The target is DdpF from Pseudomonadota, a putative ATP-binding protein for D,D-dipeptide transport, and the sequence shown may be only one domain of it. Proteins of this family hydrolyse ATP to power transport across a membrane. The binder is a minibinder of 75 residues. Every structure and every outcome described here was computed; nothing was measured in a laboratory.

Target sequence: MTTTALVRADALTRRYTRRTAFWKPADVHTALDAVSVHINAGEAVGIVGESGSGKSTLAKLLLGLDAPSAGAVQLGGEPIAGLSRQQIARIVQPVFQDPYGSLNPSYTVERLLALPLRLRAGRGESVNIATETTRLLDQVGLPARTRGAYPHALSGGQRQRVAIARALALRPPLLICDEPTSALDVSVQAQILNLLQDLRRDLGLALLLISHNLGVVGHMVDRLYVLQQGKVVEAGTTAQVFDAPQHPYTQRLFASVLEVKLPGQRRAV
Starting binder, the first template: MSEKELTDYYLSLAKEAIRKEGVKATNIKLFKDKGNFYTLKFEHDGKSLSIDLFINGDYFLFEFPYLLFEVINKN

Computed backbone of the complex, before any changes:
Amino acid sequence: MTTTALVRADALTRRYTRRTAFWKPADVHTALDAVSVHINAGEAVGIVGESGSGKSTLAKLLLGLDAPSAGAVQLGGEPIAGLSRQQIARIVQPVFQDPYGSLNPSYTVERLLALPLRLRAGRGESVNIATETTRLLDQVGLPARTRGAYPHALSGGQRQRVAIARALALRPPLLICDEPTSALDVSVQAQILNLLQDLRRDLGLALLLISHNLGVVGHMVDRLYVLQQGKVVEAGTTAQVFDAPQHPYTQRLFASVLEVKLPGQRRAV
Amino acid sequence: MSEKELTDYYLSLAKEAIRKEGVKATNIKLFKDKGNFYTLKFEHDGKSLSIDLFINGDYFLFEFPYLLFEVINKN
Repeated sequence: MTTTALVRADALTRRYTRRTAFWKPADVHTALDAVSVHINAGEAVGIVGESGSGKSTLAKLLLGLDAPSAGAVQLGGEPIAGLSRQQIARIVQPVFQDPYGSLNPSYTVERLLALPLRLRAGRGESVNIATETTRLLDQVGLPARTRGAYPHALSGGQRQRVAIARALALRPPLLICDEPTSALDVSVQAQILNLLQDLRRDLGLALLLISHNLGVVGHMVDRLYVLQQGKVVEAGTTAQVFDAPQHPYTQRLFASVLEVKLPGQRRAV
Repeated sequence: MSEKELTDYYLSLAKEAIRKEGVKATNIKLFKDKGNFYTLKFEHDGKSLSIDLFINGDYFLFEFPYLLFEVINKN
């Protein structure tokens, strides 16, 4: 049977060069050092680590928003370097943390959703934009009247639901969610996470969830990778890593979380 | 990064995206407007075209093909 993962990253290295003056040697910062990860269809995978561990750099490489210094990314078995933005967008869509960067504030919700839907129509699909807009809003739990709103008229949670609906418009097999709830109130965070789980179940969607919150990861994902200083220091099923963390860094991360809350929920915070 | 350096960076991203989509464009220029709004101007098939962009980080690269397709096909 095929061995093609939906996403495969092989030995990804990303180095940044910072030059304070053009006549001086550049400083080199290695954000990722030979990182290998994969995501299978329908799978939920977590990337955990502290700030500066390389999580967001990894997300950018898997989305084709940056090029690796070494190593390779494949999406659906094809090298990402040879793909156009449209081709990447059909396989993977981002859900970002940034409450001001997610949505063009000059567009109505209807306009925001219509843009990717028109791309499907241009591909030859029979797409009724108005019907699909209503369906997308329903999928993310927003009333159809939301289509006429601008982003500033929406709560943070509603804006994130619109961003998710936009991401779903091309029917991608994968969402990469980079800290999708960290800018939201705690009660709203649970609603968005439940939505992502529902979408995964209902659509067969794969998820890559990037988070510093171990409780979120424990509830959401089947497998995880622990990232420290640009390196994968531990990987396994959520149960294995939560039950018996092996690397000292992982143990420290879980020790601080487990001390705060542990009502017999080893898989969660 | 200065405003000019950031605008030049976004222009380079837009140029690469246009090229990877297989669209022939010349005289590609990017102008910063108020806030995070930009205007991309270029020539395509003998026509002067313009795209209004909202750029706050890298997400615009996912929206950009939709806008490019919309502009070149309507003109």

The site on the target combined three kinds of surface. A greasy patch was formed by Leu63, Leu65, Ile88, Ala89 and Pro94, with Leu112, Leu115, Pro116 and Leu119 offering more nonpolar surface on nearby helices. Positive charge came from Lys60, Arg85, Arg111, Arg118 and Arg166. A loop running from Gly101 to Tyr107 added small, polar and nonpolar residues. The binder met this site with two helices, a strand region and a loop. Each variant below was built on the template, meaning the best design so far, and compared with it.

## Variant 1: Glu63→Arg

This substitution swapped an acidic side chain for a basic one on the binder's second helix. The predicted binding call for Glu63→Arg against the target was a loss, and a large one. In the template, Glu63 lay against target Leu115. The new arginine could not be placed reliably in the model, so its contacts could not be read. A plausible reason is charge: target Arg111 and Arg166 are close by, and a positive side chain would be expected to sit poorly near them. The template kept Glu63.

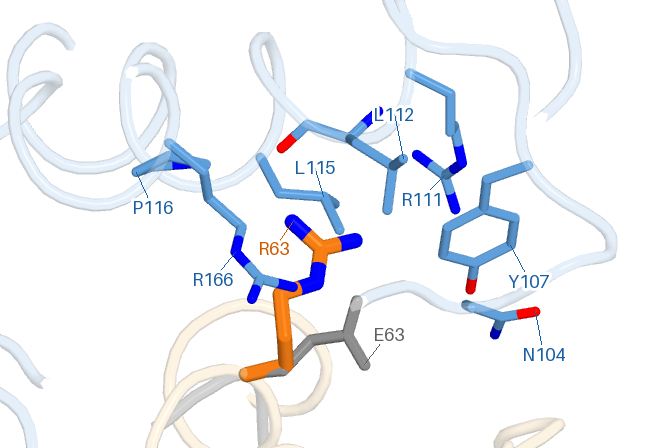
Close-up of Glu63→Arg laid onto the earlier design's pose, with the old side chain gray, the new one orange and target residues including Arg111, Leu115 and Arg166 blue. Each close-up shows one of several predicted models, with close polar atoms joined by dashes; some don't hold up in repeat predictions, and the text doesn't count them.

## Variant 2: Glu21→Gln/Asn56→Gln

One substitution fell on the binder's first helix, the other in the loop before the second helix. Looking at Glu21→Gln/Asn56→Gln, the predicted binding verdict was strongly unfavorable. Glu21 had hydrogen-bonded to the backbone of target Arg85 and Gln86 and to the Gln86 side chain, while Asn56 had rested on target Gly101. Neither glutamine had a dependable position in the model. Glutamine is close to glutamate in size and can still hydrogen-bond, so the lost negative charge beside Arg85 may have mattered, but the pair does not show which change did the harm. The template was unchanged.

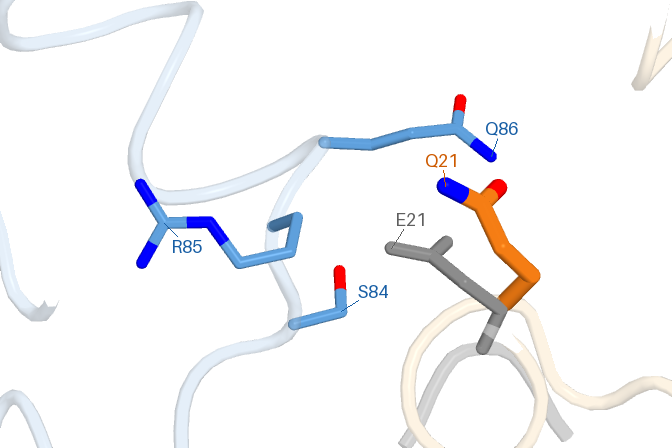
Close-up of Glu21→Gln laid onto the earlier design's pose, with target Ser84, Arg85 and Gln86.

## Variant 3: Asn56→His/Phe62→Ala

Here the loop residue became an imidazole, and a large aromatic residue on the second helix was cut back to a methyl group. Should the binder carry Asn56→His/Phe62→Ala, its affinity for the target was predicted to fall. His56 still touched target Gly101. Phe62 had filled a patch made by target Leu63, Leu65, Arg85, Ile88, Ala89 and Pro94; Ala62 reached only Pro94. Nearby, binder Tyr59 lost its hydrogen bond to target Arg166 and its contact with Pro94, although Glu21, Phe54 and Leu67 each picked up a new contact. The likeliest reading is that alanine was too small for the patch, though the histidine's share was not isolated. Asn56 and Phe62 stayed in the template.

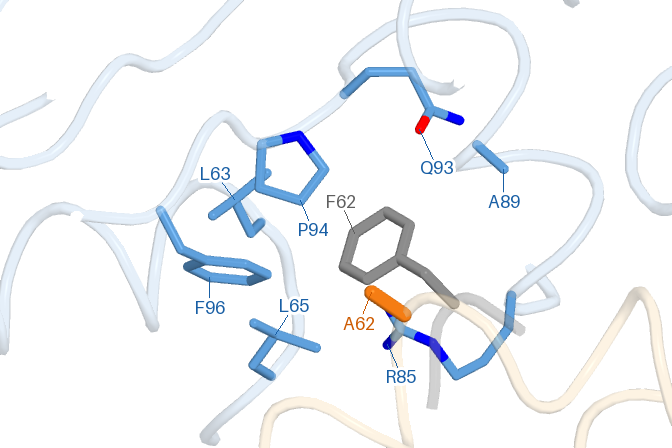
Close-up of Phe62→Ala, with target Leu63, Leu65, Arg85, Ala89 and Pro94 among the residues drawn.

## Variant 4: Glu21→Leu

This variant returned to the first helix and tested position 21 alone, trading a charged side chain for a greasy one. Binding outlook for Glu21→Leu: likely negative, by a large predicted margin. The template's Glu21 made hydrogen bonds to the backbone of target Arg85 and Gln86 and to the Gln86 side chain. Leucine's modelled placement was too uncertain to interpret. Since its side chain cannot hydrogen-bond at all, the loss of those polar contacts is a reasonable explanation. Glu21 remained.

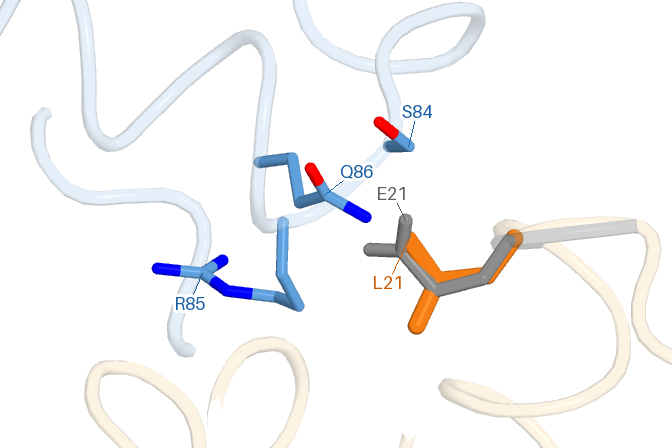
Close-up of Glu21→Leu laid onto the earlier design's pose, with target Ser84, Arg85 and Gln86.

## Variant 5: Phe54→Ile/Tyr59→Arg

Two aromatic residues were replaced, one at the end of the third strand and one on the second helix. Predicted affinity for the target after Phe54→Ile/Tyr59→Arg was much reduced. Phe54 had covered target Leu103, Asn104 and Pro105. Tyr59 had lain against Pro94, Phe96 and Arg166, and had also hydrogen-bonded to Arg166. Neither replacement settled into a trustworthy position. Arginine would bring positive charge towards target Arg166, which may be part of the problem, but the two substitutions cannot be separated here. The template kept both aromatics.

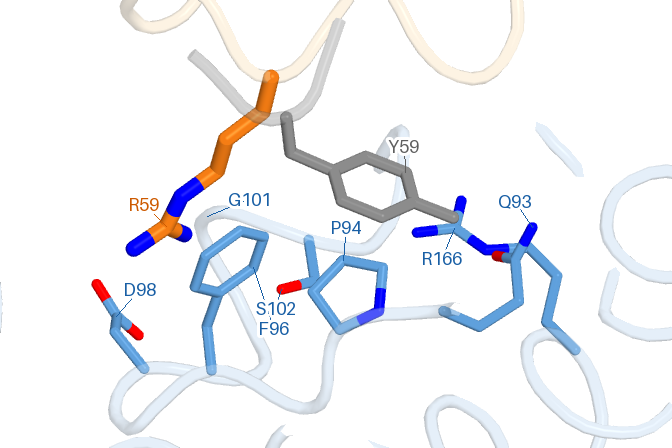
Close-up of Tyr59→Arg, with target Pro94, Phe96 and Arg166 among the residues drawn.

## Variant 6: Phe37→Leu/Phe62→Leu

Two phenylalanines, on the second strand and the second helix, became leucines. Adding Phe37→Leu/Phe62→Leu to the binder was predicted to make binding much weaker. Phe37 had covered target Pro105 and Ser106, whereas Leu37 held no lasting contact with the target. At position 62, contact shrank from six target residues to two, Leu65 and Phe96. Tyr59 again lost its hydrogen bond to Arg166. Leucine is greasy but smaller and not aromatic, so it probably covered less surface at both places. Neither leucine was carried forward.

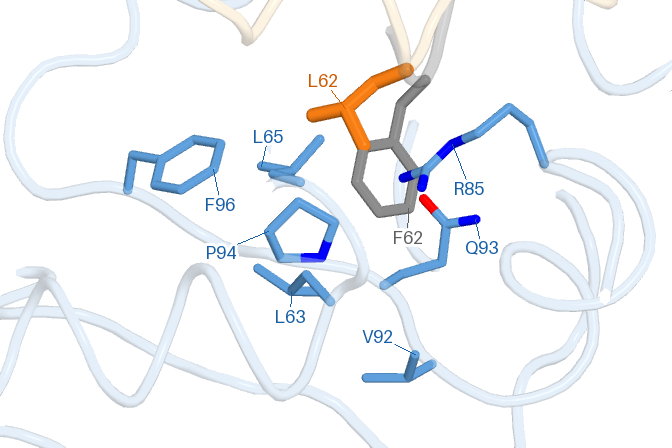
Close-up of Phe62→Leu, with target Leu63, Leu65, Pro94 and Phe96 among the residues drawn.

## Variant 7: Phe54→Asp/Phe62→Glu

This time acidic side chains replaced two phenylalanines, one facing the target's loop and one facing its greasy patch. The predicted binding call for Phe54→Asp/Phe62→Glu against the target was a loss, again a large one. The template's Phe54 touched Leu103, Asn104 and Pro105, and its Phe62 sat among Leu63, Leu65, Ile88, Ala89 and Pro94, beside Arg85. The model gave no reliable placement for either acid. Burying negative charge against mostly nonpolar residues is usually costly, which would fit the result without assigning blame to one position. Both phenylalanines stayed.

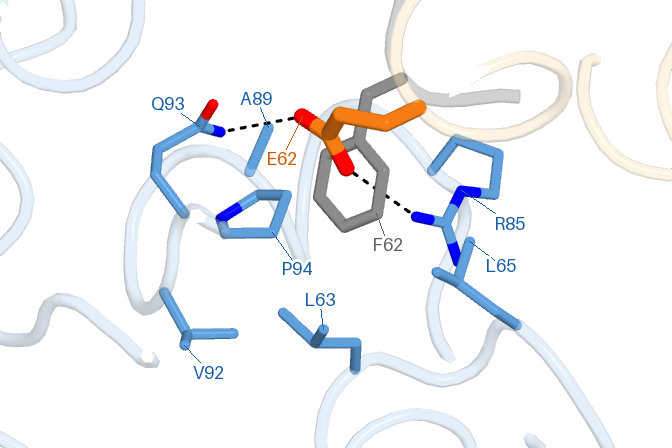
Close-up of Phe62→Glu, with target Leu63, Leu65, Ala89 and Pro94 among the residues drawn.

## Variant 8: Ala17→Tyr/Asn56→Leu

A small residue on the first helix became a large aromatic one, and the polar loop residue became greasy. Looking at Ala17→Tyr/Asn56→Leu, the predicted binding verdict was strongly unfavorable. Ala17 had only grazed target Arg85, and Asn56 had rested on Gly101. Positions for both new side chains were too doubtful to read. Tyrosine's extra bulk may have been hard to accommodate, and leucine lacks asparagine's polarity, but the pair leaves their shares open. The template did not change.

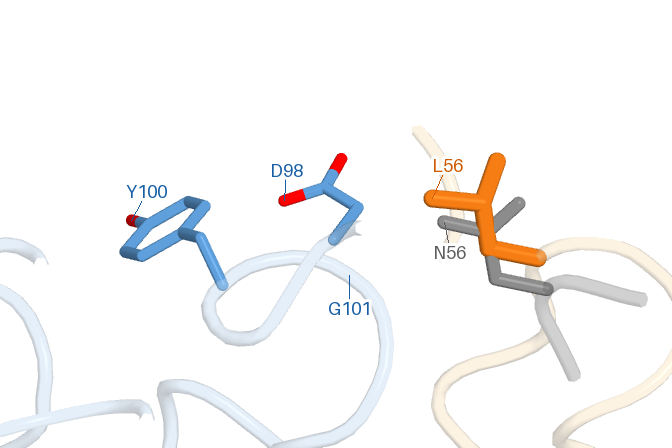
Close-up of Asn56→Leu, with target Asp98, Tyr100 and Gly101.

## Variant 9: Phe37→Val

Position 37 on the second strand was now tested by itself. Should the binder carry Phe37→Val, its affinity for the target was predicted to fall sharply. Phe37's contacts with target Pro105 and Ser106 disappeared, and Val37 held nothing in their place. Binder Glu63 gained a salt bridge with target Arg166, yet the overall prediction was still much worse. Valine is smaller and lacks the aromatic ring, so it probably could not cover the loop. Phe37 was retained.

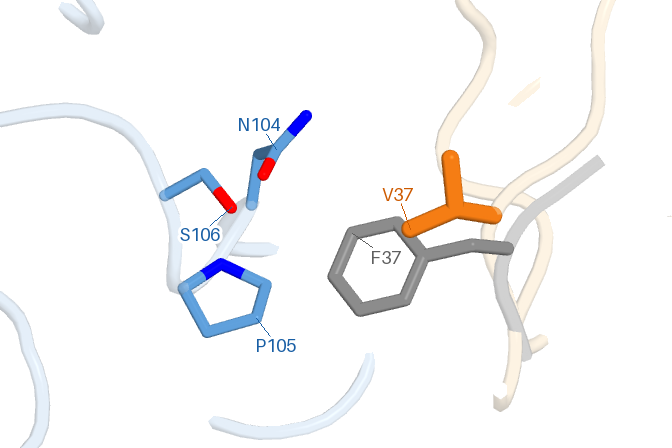
Close-up of Phe37→Val, with target Asn104, Pro105 and Ser106.

## Variant 10: Val71→Ala

This substitution trimmed a side chain near the end of the second helix. Binding outlook for Val71→Ala: likely positive. Neither valine nor alanine held any contact with the target, so the interface offers no direct explanation for the predicted gain. Ala71 was carried forward into a new template.

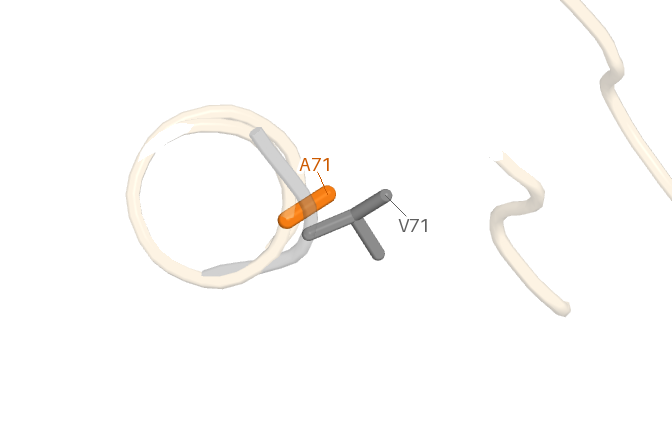
Close-up of Val71→Ala, where no target residue lies close enough to be drawn.

## Variant 11: Phe37→Met/Glu63→Thr

Built on the Ala71 template, this variant changed the strand aromatic and the acidic helix residue together. Predicted affinity for the target after Phe37→Met/Glu63→Thr was much reduced. Met37 made only slight contact with target Asn104, where Phe37 had covered Pro105 and Ser106. Thr63 brushed Arg166 instead of lying against Leu115. Binder Phe62 also lost its contact with target Gln93. Methionine is greasy but has no ring, and threonine is shorter and uncharged; either could have contributed. The template kept Phe37 and Glu63.

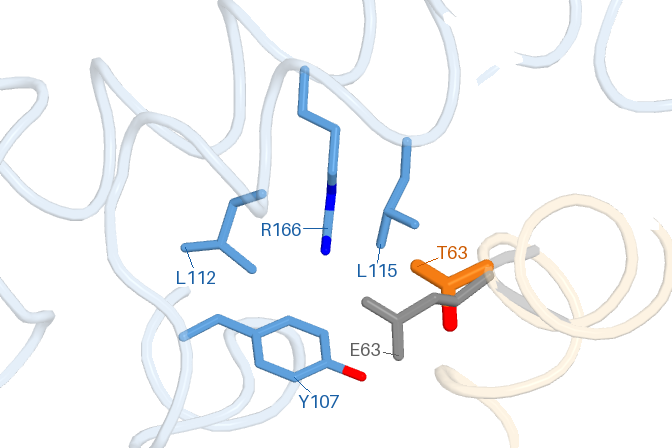
Close-up of Glu63→Thr, with target Tyr107, Leu112, Leu115 and Arg166.

## Variant 12: Asn36→His/Asn73→His

Two asparagines became histidines, one in a loop and one near the end of the second helix. Adding Asn36→His/Asn73→His to the binder was predicted to make binding tighter. None of the four side chains, old or new, held contact with the target. The contacts therefore do not explain the gain, and the pair does not show whether one histidine or both produced it. His36 and His73 joined Ala71 in the template.

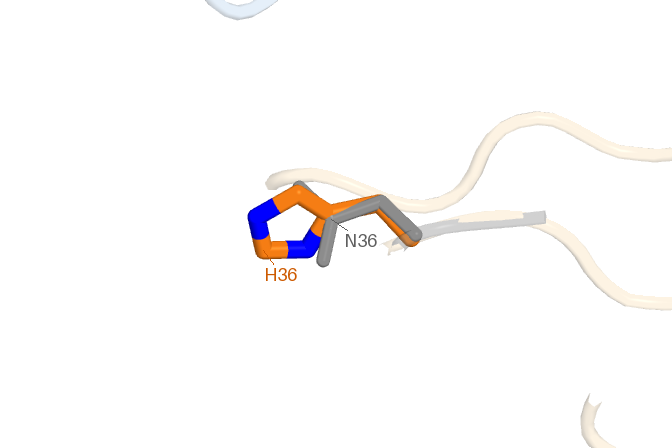
Close-up of Asn36→His, where no target residue lies close enough to be drawn.

## Variant 13: Glu70→Gln

This substitution removed a negative charge from the second helix while nearly preserving the side chain's size. The predicted binding call for Glu70→Gln against the target was a loss. Glu70 had formed salt bridges with target Arg111 and Arg118; Gln70 kept only a hydrogen bond to Arg118. With size so similar, the missing charge is the likely cause. Glu70 stayed.

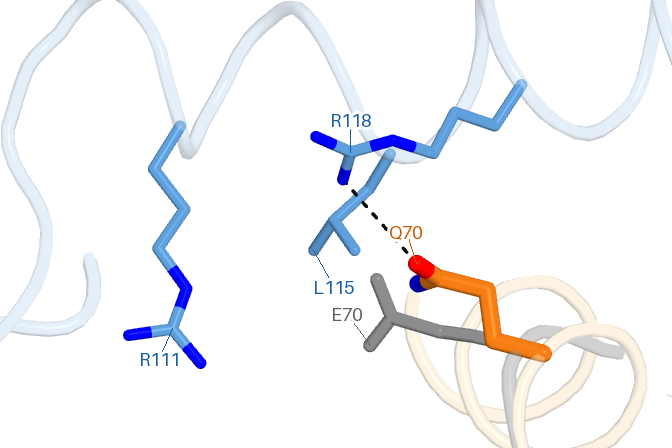
Close-up of Glu70→Gln, with target Arg111, Leu115 and Arg118.

## Variant 14: Phe62→Met/Leu67→Val

Both substitutions sat on the second helix and kept nonpolar character. Looking at Phe62→Met/Leu67→Val, the predicted binding verdict was unfavorable. Phe62 had touched Leu63, Leu65, Ile88, Ala89, Gln93 and Pro94 of the target; Met62 kept only Leu65 and Pro94. Val67 still met Leu115, as Leu67 had. Elsewhere, binder Asp58 lost its salt bridge with target Lys60, and Glu63 lost Leu115. The reduced coverage around position 62 probably mattered, though valine's effect was not tested separately. The template was left as it was.

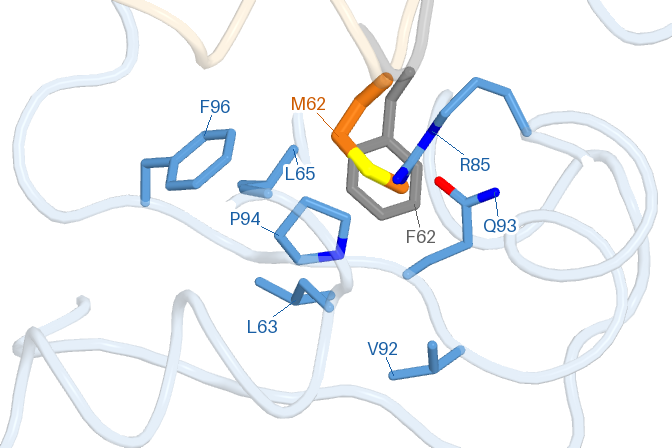
Close-up of Phe62→Met, with target Leu63, Leu65, Gln93 and Pro94 among the residues drawn.

## Variant 15: Phe54→Leu

The strand residue facing the target's loop changed from aromatic to a smaller, still greasy side chain. Should the binder carry Phe54→Leu, its affinity for the target was predicted to hold about steady. Phe54 had covered Leu103, Asn104 and Pro105, while Leu54 met Ser102 and Asn104. Binder Phe37 also lost its contact with Ser106. Leucine's nonpolar surface may have been enough to offset the changed contacts. With no predicted gain, Phe54 remained in the template.

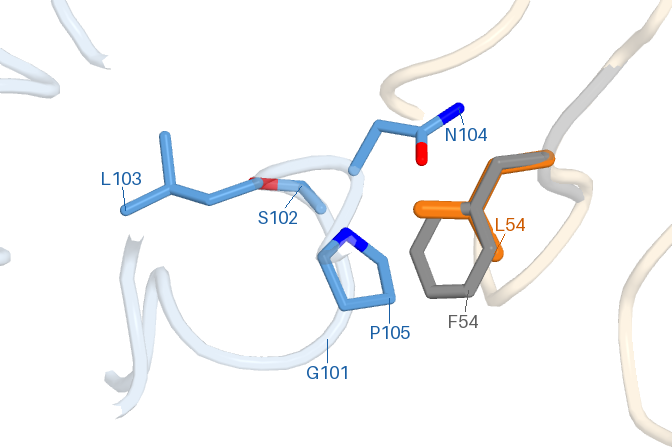
Close-up of Phe54→Leu, with target Gly101, Ser102, Leu103, Asn104 and Pro105.

## The final design

The best design carried Val71→Ala/Asn36→His/Asn73→His and was predicted to bind far better than the starting binder. Its model retained the main contacts and showed some new ones, including hydrogen bonds from Asn56 to the backbone of target Gly101 and from Tyr66 to target Gln93, and contact between Phe69 and target Leu119 and Gly122. How three substitutions away from the target would produce these differences is not clear.

Final binder: MSEKELTDYYLSLAKEAIRKEGVKATNIKLFKDKGHFYTLKFEHDGKSLSIDLFINGDYFLFEFPYLLFEAIHKN

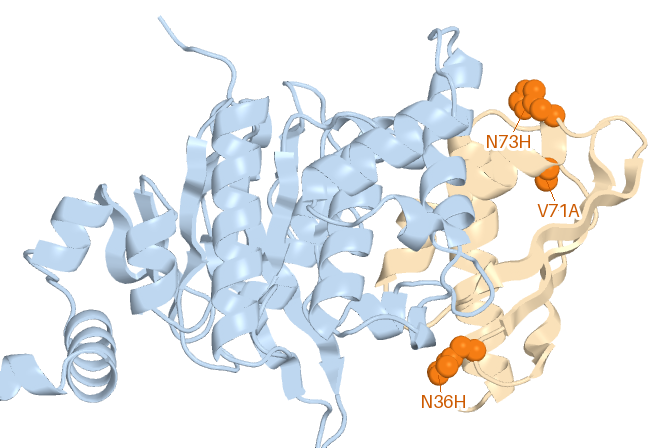
The whole final complex, with the target pale blue, the binder pale orange and the side chains that differ from the start shown as orange spheres.

## What this target wants from a binder

The predictions favored large aromatic residues over the greasy surfaces. Phenylalanine was preferred at position 37, where valine alone was much worse and leucine and methionine also fared badly in pairs. Phe62 appeared equally valuable: alanine, leucine, methionine and glutamate all accompanied losses, though always alongside another substitution. Position 54 was more forgiving, since leucine alone did about as well as phenylalanine; isoleucine and aspartate there were tested only in losing pairs. Tyr59 also looked worth keeping for its contacts with Arg166 and its neighbors, but its replacement was never isolated.

Acidic residues suited the target's polar and positive regions. Glu21 served the Arg85 and Gln86 edge, and Glu70 paired with Arg111 and Arg118. At position 63, arginine alone was strongly disfavored, so positive charge is best avoided there. Asn56 is a cautious choice beside Gly101, because every alternative came in a losing pair.

Finally, the predicted gains came from positions 36, 71 and 73, none touching the target. The predictions therefore favor preserving the central contacts and exploring substitutions outside them, while accepting that contacts alone may not explain why such changes help.